The target is ATP synthase subunit delta from Planctomycetaceae.

Target sequence: MSEATEYPTVLDIGAEQLGKTYARALMAAAHNQGVADEVLGQLGEIVDEGLSANPRLAAALASPRVSESEKNAVVDRLFAGQIHPVLTNALKVMNAHGRLGYLRAVRDAATDIRDEQLGRVVAEIRTAVPITDDLREVVLRRLGETLGRHVRLNERIDTDLIGGMVVRVGDTVFDSSVAGRLAKVRQKVRDGFSQQLLRRAEAFVTADVGSSDDTDSSDAAAQ

Starting binder sequence: SEIEEIEEANDGIEERLENGEVNSEEDVQEAGENFEASEEAFVNLLKSPGDISSEDASKVVDALERSHDLLIAAIEAVKAAQ

Backbone model:
Amino acid sequence: MSEATEYPTVLDIGAEQLGKTYARALMAAAHNQGVADEVLGQLGEIVDEGLSANPRLAAALASPRVSESEKNAVVDRLFAGQIHPVLTNALKVMNAHGRLGYLRAVRDAATDIRDEQLGRVVAEIRTAVPITDDLREVVLRRLGETLGRHVRLNERIDTDLIGGMVVRVGDTVFDSSVAGRLAKVRQKVRDGFSQQLLRRAEAFVTADVGSSDDTDSSDAAAQ
Amino acid sequence: SEIEEIEEANDGIEERLENGEVNSEEDVQEAGENFEASEEAFVNLLKSPGDISSEDASKVVDALERSHDLLIAAIEAVKAAQ
């Protein structure tokens, strides 16, 4: 069997690193002007509400068939007066080398850079269904108290989970999905699903996220 | 200009890479300092209050991307020499 090409192209190898490089410059410029949160928010809206919601726009901005001047005109038409000039400049500078297709990677890297600037810890939470605002608030509060740091939740839906939640902070993983599955099947209790998750989240965080091996079950069972 | 100095350093780093002359941590530090200079030039361009010319944007982006690639190549060359 002849070898298939297993390596990415030169563009694939450099794309993630270039996205980080653009994000570093963008966030440094925004930070120097005291507008980092504003710029990051606007970039997120462009990616999530602009490009994700409008695949034709995303394709046009990424297309080599659309000239640089046409793409700049689109940027001006859509965003002039709507976003901070640092972000407008970043879009046009990236477009000078046809890099507007990297905007999602730039946004993701910029979020990571901002988290680092603020000393913020990212906690990934995976659930089978979207969490309620009440559960989100409890998890954020308890993690912040336990870690002594600002926490940002990165929420993901994982339809393979059957009840419960998985929380990851750094290398530490807390997985209650098996326990939640068994409790849901056996109990069918009138308590709302949200109340069960709230009690598990509080017990989970109280057991010290950084000390997952120390599972004092009496505290988890009492809550 | 600042961009011209960055690109002259890029030319020198690239030549030494082609000749197999990049083999030490000092070589990586030189490439890293040039990349940092290119990042600063990029940051300054983003802060510009007026319209950015396509020529200025292209020069700064080219210097940034090139210096980034040369830094990565320098790191790889030094690792291979060790």
């Amino acid at each position: 069997m002849s070898e298939a090409t297993e390596y990415p192209t030169v563009l694939d190898i450099g794309a993630e690193q270039l996205g980080k490089t653009y994000a570093r410059a963008l966030m440094a410029a925004a930070h120097n002007q005291g507008v980092a949160d504003e710029v990051l928010g606007q970039l997120g809206e462009i990616v999530d509400e602009g490009l994700s919601a409008n695949p034709r726009l995303a394709a046009a901005l990424a297309s080599p068939r659309v000239s640089e001047s046409e793409k700049n005109a689109v940027v001006d038409r859509l965003f002039a007066g709507q976003i901070h000039p640092v972000l407008t400049n970043a879009l046009k500078v990236m477009n000078a080398h046809g890099r507007l297709g990297y905007l999602r990677a730039v946004r993701d890297a910029a979020t990571d850079i901002r988290d680092e600037q603020l000393g913020r810890v990212v906690a990934e939470i995976r659930t089978a269904v979207p969490i309620t605002d009440d559960l989100r608030e409890v998890v954020l509060r308890r993690l912040g108290e336990t870690l002594g740091r600002h926490v940002r939740l990165n929420e993901r839906i994982d339809t393979d989970l059957i009840g419960g939640m998985v929380v990851r902070v750094g290398d530490t993983v807390f997985d209650s999905s098996v326990a939640g599955r068994l409790a849901k099947v056996r109990q069918k209790v009138r308590d709302g699903f949200s109340q069960q998750l709230l009690r598990r989240a509080e017990a989970f965080v109280t057991a010290d996220v950084g000390s997952s091996d120390d599972t004092d079950s009496s505290d988890a069972a009492a809550q | 200009s600042e961009i011209e100095e960055i690109e002259e350093a890029n030319d020198g780093i690239e030549e030494r890479l082609e000749n197999g002359e990049v083999n030490s941590e000092e070589d990586v530090q030189e490439a890293g300092e040039n990349f940092e200079a290119s990042e600063e030039a990029f940051v300054n361009l983003l802060k510009s209050p007026g319209d950015i010319s396509s020529e200025d944007a292209s020069k700064v982006v080219d210097a940034l991307e090139r210096s980034h690639d040369l830094l990565i190549a320098a790191i790889e060359a030094v690792k291979a020499a060790q």

All structures and outcomes here come from computer prediction, and no binding has been tested by experiment.

Trial 1 makes the binder substitutions L46N, G50T and E65W, a set strongly disfavored by the calculation. No reliable complex is predicted. In the starting design, L46 in helix 2 rests against target A25, A29, N89, A90 and V93, a mostly nonpolar patch that probably suits asparagine poorly. Loop residue G50 only grazes target N89. E65 in helix 3 forms a hydrogen bond with target Y22 and a salt bridge with R99, which tryptophan cannot reproduce. The effects cannot be separated, and the starting design remains the current lead.

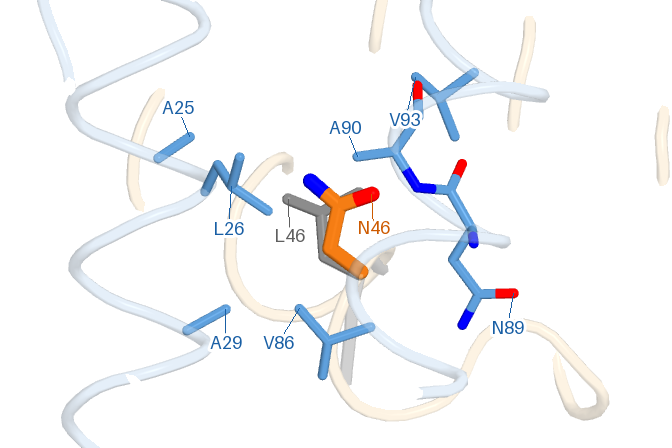
L46N overlaid on the earlier pose near target A25, A29, N89, A90 and V93, with the old side chain gray, the new one orange and target residues blue. Dashes in these pictures mark polar contacts in a single prediction; the discussion ignores those that don't recur across predictions.

Trial 2 combines F42Y, I52L and E65F, and underperforms badly in silico, leaving the binder's placement uncertain. F42 in helix 2 lies against target Y22, A25 and V93, where an added hydroxyl may lack a partner. Loop residue I52 touches target N89 and V93, and leucine changes its branching. Phenylalanine at 65 removes the charge that pairs with target R99.

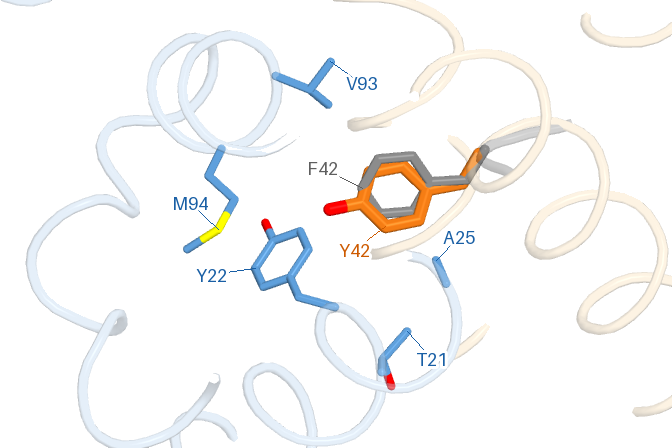
F42Y overlaid on the earlier pose near target Y22, A25 and V93.

In trial 3, F42W, V43G and L64M are expected to hurt greatly. The complex is poorly defined, so any explanation rests on the old contacts. Tryptophan may be too large for the space F42 fills. Glycine removes the side chain that covers target A25, A28 and A29 and tends to destabilize a helix, while methionine puts a more flexible chain where L64 meets target T21.

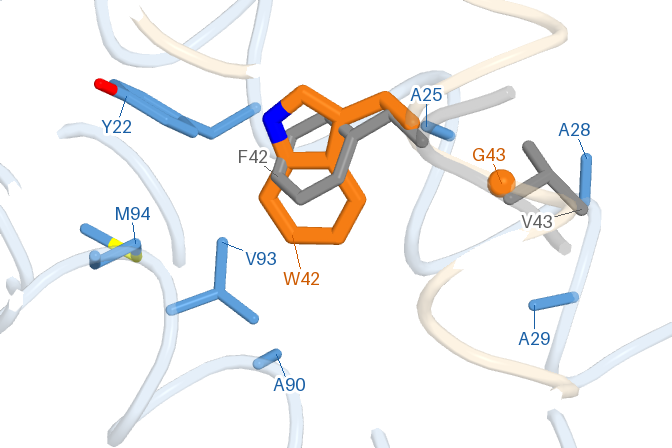
F42W and V43G with target Y22, A25, A28, A29 and V93.

Trial 4 makes the single substitution D69L, which is favored by the calculation. The aspartate in helix 3 has no lasting contact with the target, whereas leucine reaches target I13. Pairing these aliphatic side chains plausibly extends the buried nonpolar surface. Binder H68 also gains a hydrogen bond to target T21, and binder E39 settles against target R24. This variant becomes the current lead.

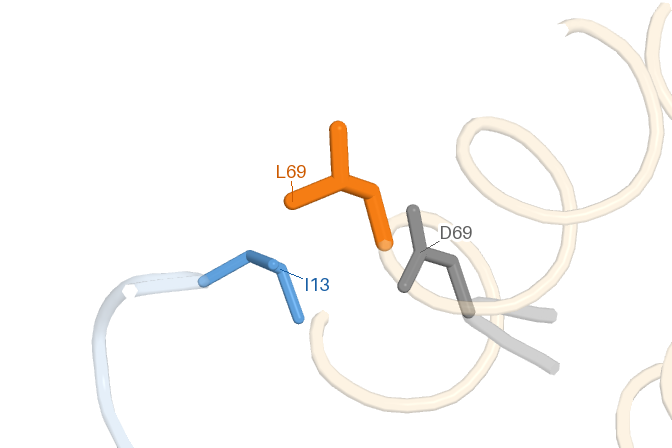
D69L beside target I13.

Trial 5 brings E39I, L45A and A73N, and outperforms the current lead by a wide margin in silico. In helix 2, position 39 trades a salt bridge with target R24 for nonpolar contact with A25, and the shortened residue 45 now only brushes target V93. In helix 3, N73 meets target Y7 and hydrogen bonds to the backbone of P8, where alanine had no stable contact.

The pose also shifts. Binder L17 reaches target Y7 and binder L64 reaches target Y22, while binder V43 and L46 give up some of their packing. The gain may lie in this overall fit and cannot be assigned to one substitution. All three are carried forward.

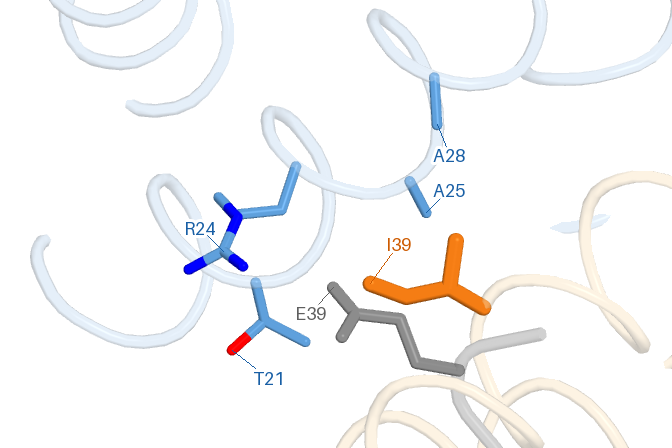
E39I with target T21, R24, A25 and A28.

Trial 6 tests H68S, which the calculation strongly disfavors. The histidine in helix 3 lies against target K20 and T21 and hydrogen bonds to T21. Serine keeps its contacts with T21, including the hydrogen bond, but no longer reaches K20. This suggests that the surface covered by the ring matters and that a hydrogen bond alone is not enough.

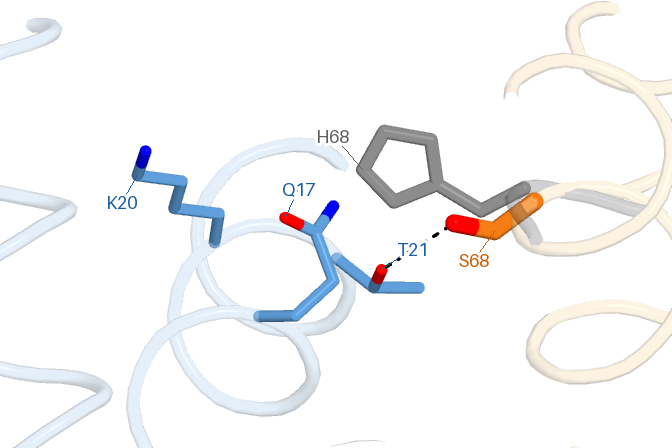
H68S with target Q17, K20 and T21.

The substitutions in trial 7 are L46F, V61L and N73K, and together they are expected to hurt severely. No dependable pose emerges. Phenylalanine may crowd the site L46 occupies against target N89, A90 and V93. Leucine enlarges the helix 3 residue facing target Y22, V93 and H97, and lysine may be unable to keep N73's hydrogen bond to the target backbone.

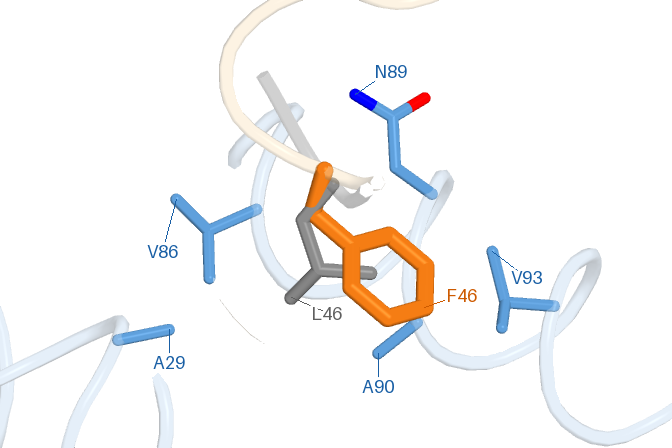
L46F overlaid on the earlier pose near target N89, A90 and V93.

Trial 8 takes V61L alone, and the calculation finds little difference from the current lead. Leucine keeps valine's contacts with target Y22, V93 and H97 and adds M94, but binder V43 loses target A28 and binder D62 loses target H97. The changes may offset one another, and valine stays. The previous result therefore probably involves L46F, N73K or the combination.

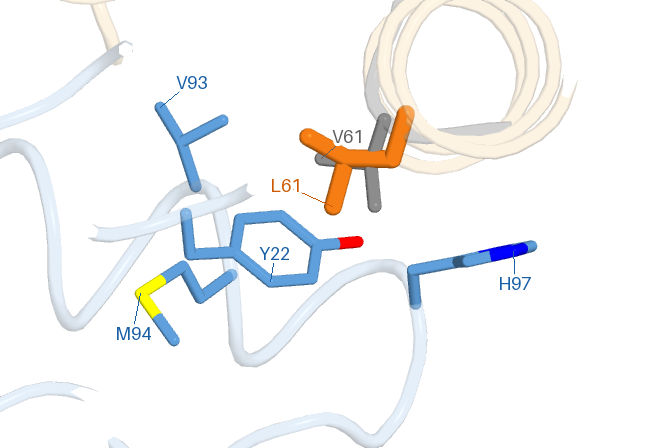
V61L among target Y22, V93, M94 and H97.

With E18K, F35V and E65Q, trial 9 falls far behind in silico and gives no well-defined complex. E18 in helix 1 has no persistent target contact, though lysine reverses its charge. Valine may be too short to replace F35 of helix 2 against target R24. Glutamine preserves E65's shape and ability to hydrogen bond, but cannot form its salt bridge with target R99.

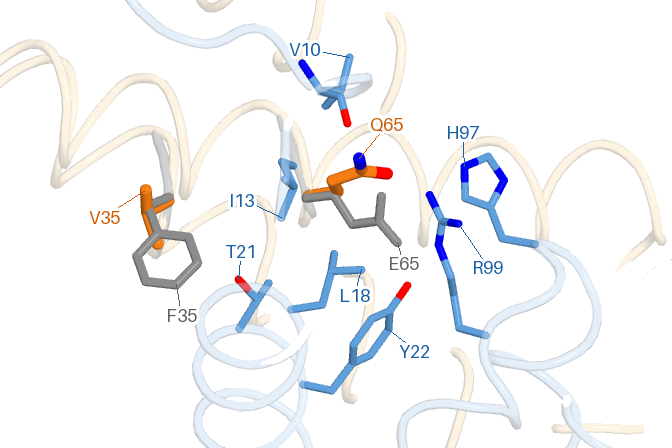
E65Q and F35V overlaid on the earlier pose with target L18, T21, Y22 and R99.

Trial 10 introduces L17Q, F35L and N73D, which are heavily disfavored by the calculation. The binder's position becomes uncertain. L17 in helix 1 and N73 both touch target Y7, and both become more polar. Aspartate also lacks the amide group that can donate a hydrogen bond to the backbone of target P8. Leucine at 35 removes the aromatic face presented to target R24.

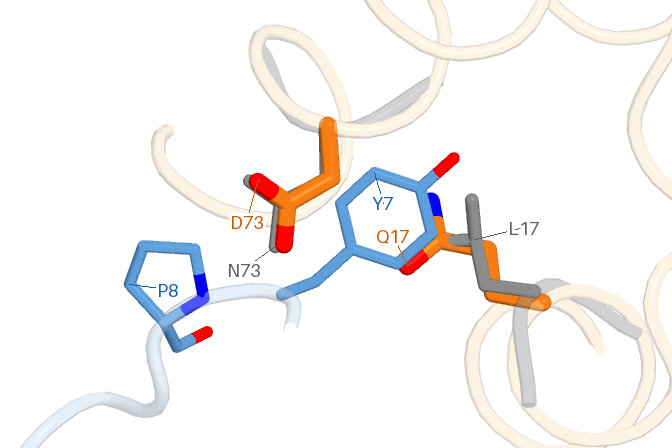
N73D and L17Q overlaid on the earlier pose near target Y7 and P8.

V43M, L64Q and E76K make up trial 11 and are expected to do substantial harm. Again the pose is unresolved. V43 sits against target A28 and A29, whose small side chains may bring the helices too close for methionine. Glutamine places a polar amide where L64 packs against target T21, Y22 and A25. E76 in helix 3 has no regular target contact to explain an effect.

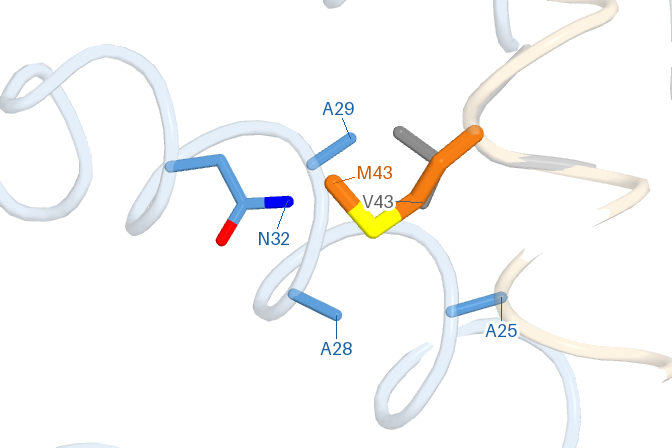
V43M overlaid on the earlier pose near target A25, A28, A29 and N32.

Trial 12 applies A45F, L46M and E65T, and greatly underperforms in silico, with no trustworthy placement. A45 lies just within reach of target V93, so a ring there could disturb the shifted pose. Methionine lengthens residue 46 beside target N89 and A90. Threonine is uncharged and probably too short to retain E65's links to target Y22 and R99.

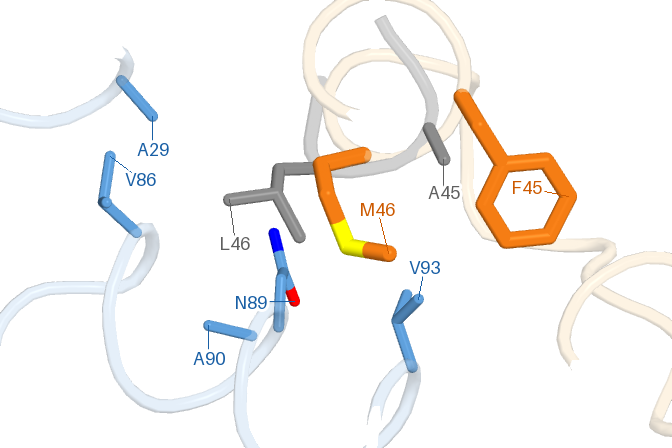
L46M and A45F overlaid on the earlier pose near target N89, A90 and V93.

Trial 13 makes V61F, and the calculation disfavors it sharply. This substitution alone leaves the complex without a reliable pose. Since the site bounded by target Y22, V93 and H97 accepts both valine and leucine, the likely problem is the bulk and rigidity of the ring.

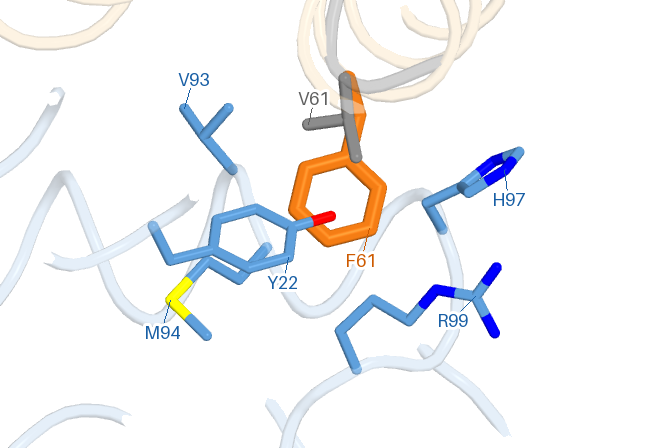
V61F overlaid on the earlier pose among target Y22, V93, M94 and H97.

In trial 14, L17Y is expected to hurt considerably. Leucine touches target Y7, but tyrosine finds no stable target contact. Binder L69 also loses target I13, and binder N73 loses its hydrogen bond to the backbone of target P8. Leucine may thus help hold the target's N-terminal loop against the binder in a way the larger, more polar side chain does not.

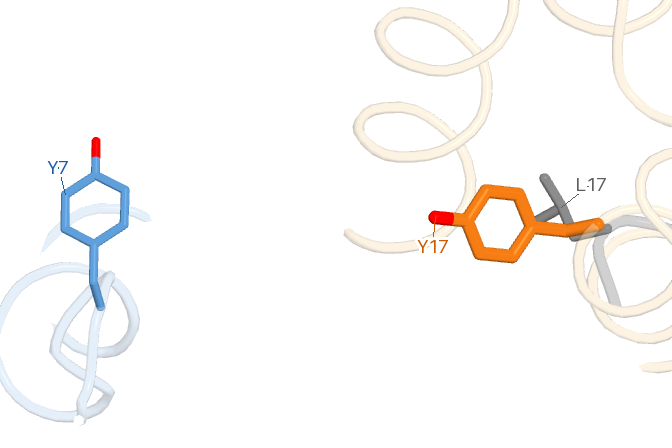
L17Y near target Y7.

Trial 15 combines L17D, E18V and P49R, a set that underperforms markedly in silico. No convincing pose is found. Aspartate puts a charge where L17 meets target Y7, and valine, which is less suited to helices, replaces the neighboring glutamate. Arginine removes the rigid loop proline that rests on target N89. Any of these could contribute.

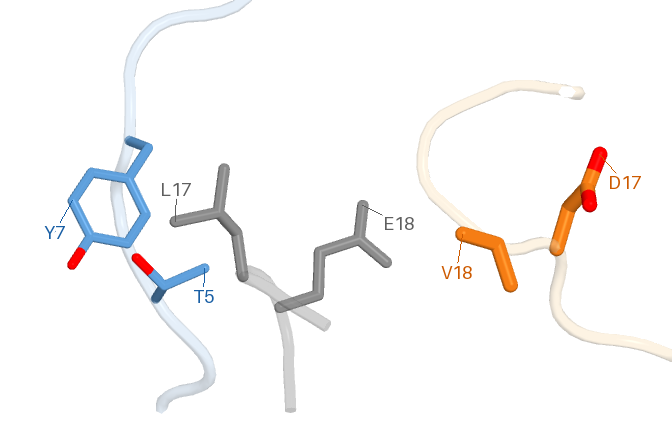
E18V and L17D overlaid on the earlier pose near target T5 and Y7.

Trial 16 tests S54R, which is strongly disfavored by the calculation. The serine near the start of helix 3 hydrogen bonds to target E68. Arginine packs against the same glutamate and forms a salt bridge with it, so the contacts do not explain the loss. An added charge pair does not guarantee better predicted binding.

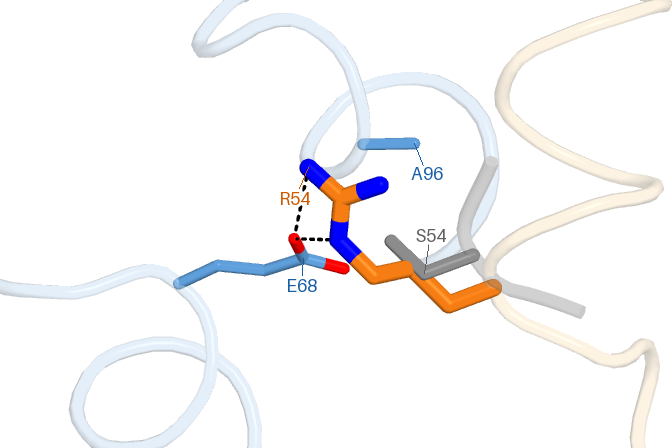
S54R with target E68 and A96.

Trial 17 makes L46V, D62E and N73A, and the set is expected to help. V46 keeps the backbone hydrogen bond to target N89 and the packing against N89 and A90, exchanging V93 for V86. Binder A45 now packs against target V93, and binder F42 gains target M94 while losing Y22. The shorter valine may let helix 2 settle more snugly, though its contribution is not isolated.

In helix 3, E62 meets target H97 as aspartate did. A73 still touches target Y7 without the hydrogen bond to P8, so that bond appears dispensable here. Binder L69 loses contact with target V10. This variant becomes the current lead.

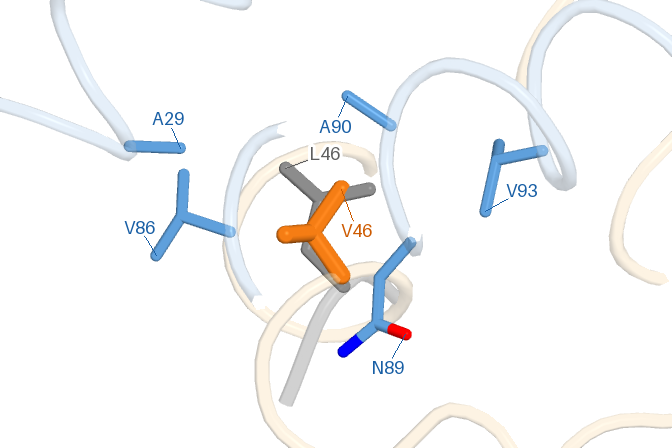
L46V with target V86, N89, A90 and V93.

Trial 18 introduces F42M, K47G and V61A, and performs about level with the current lead in silico. M42 keeps target A25, A90 and V93 and exchanges M94 for Y22, the residue that the smaller A61 no longer reaches. K47 barely reaches target N32, whereas G47 makes a backbone hydrogen bond to target Q33. Binder I39 gains packing on target R24 and A25, while binder A45 and V46 each lose some. These changes may compensate for one another, and the substitutions are not kept.

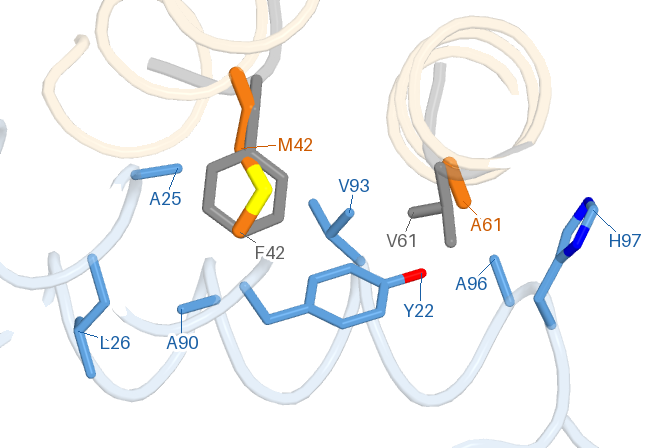
F42M and V61A with target Y22, A25, A90, V93 and H97.

The best design overall is that of trial 17, which far outperforms the starting design in silico and has a confidently predicted interface. It carries E39I, L45A, L46V, D62E and D69L, with position 73 back at alanine.

Final binder sequence: SEIEEIEEANDGIEERLENGEVNSEEDVQEAGENFEASIEAFVNAVKSPGDISSEDASKVVEALERSHLLLIAAIEAVKAAQ

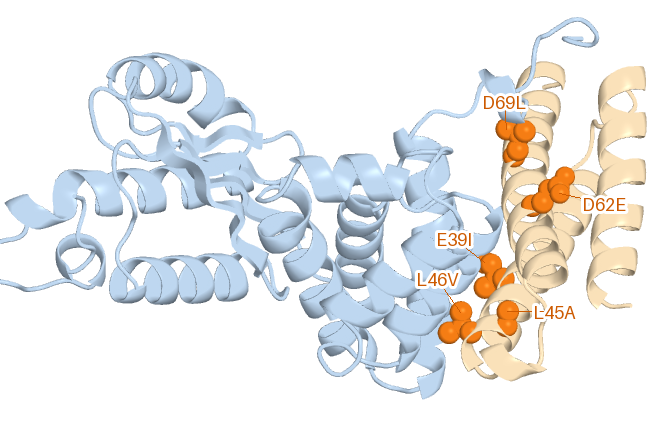
The final complex, with the target pale blue, the binder pale orange and side chains that differ from the start as orange spheres.

The predictions favor a binder that lays closely fitted nonpolar side chains from helices 2 and 3 across target Y22, A25, A28, A29, A90 and V93. That means phenylalanine or possibly methionine at 42, compact residues at 43, 45 and 46, a small or medium aliphatic residue at 61, and leucine at 64. Leucine at 69, reaching target I13, is the one improvement traced to a single substitution.

Around this core, the predictions favor histidine at 68 against target K20 and T21, serine at 54 facing target E68, and the backbone hydrogen bond from residue 46 to target N89. Glutamate at 65, paired with target Y22 and R99, and phenylalanine at 35, against target R24, also seem worth keeping, although they are only ever replaced alongside other residues.

The clearest things to avoid are phenylalanine at 61, serine at 68, arginine at 54 and tyrosine at 17, each strongly disfavored on its own. With less certainty, the predictions also argue against larger rings at 42, polar or bulkier residues at 46, a polar residue at 64 and loss of the negative charge at 65.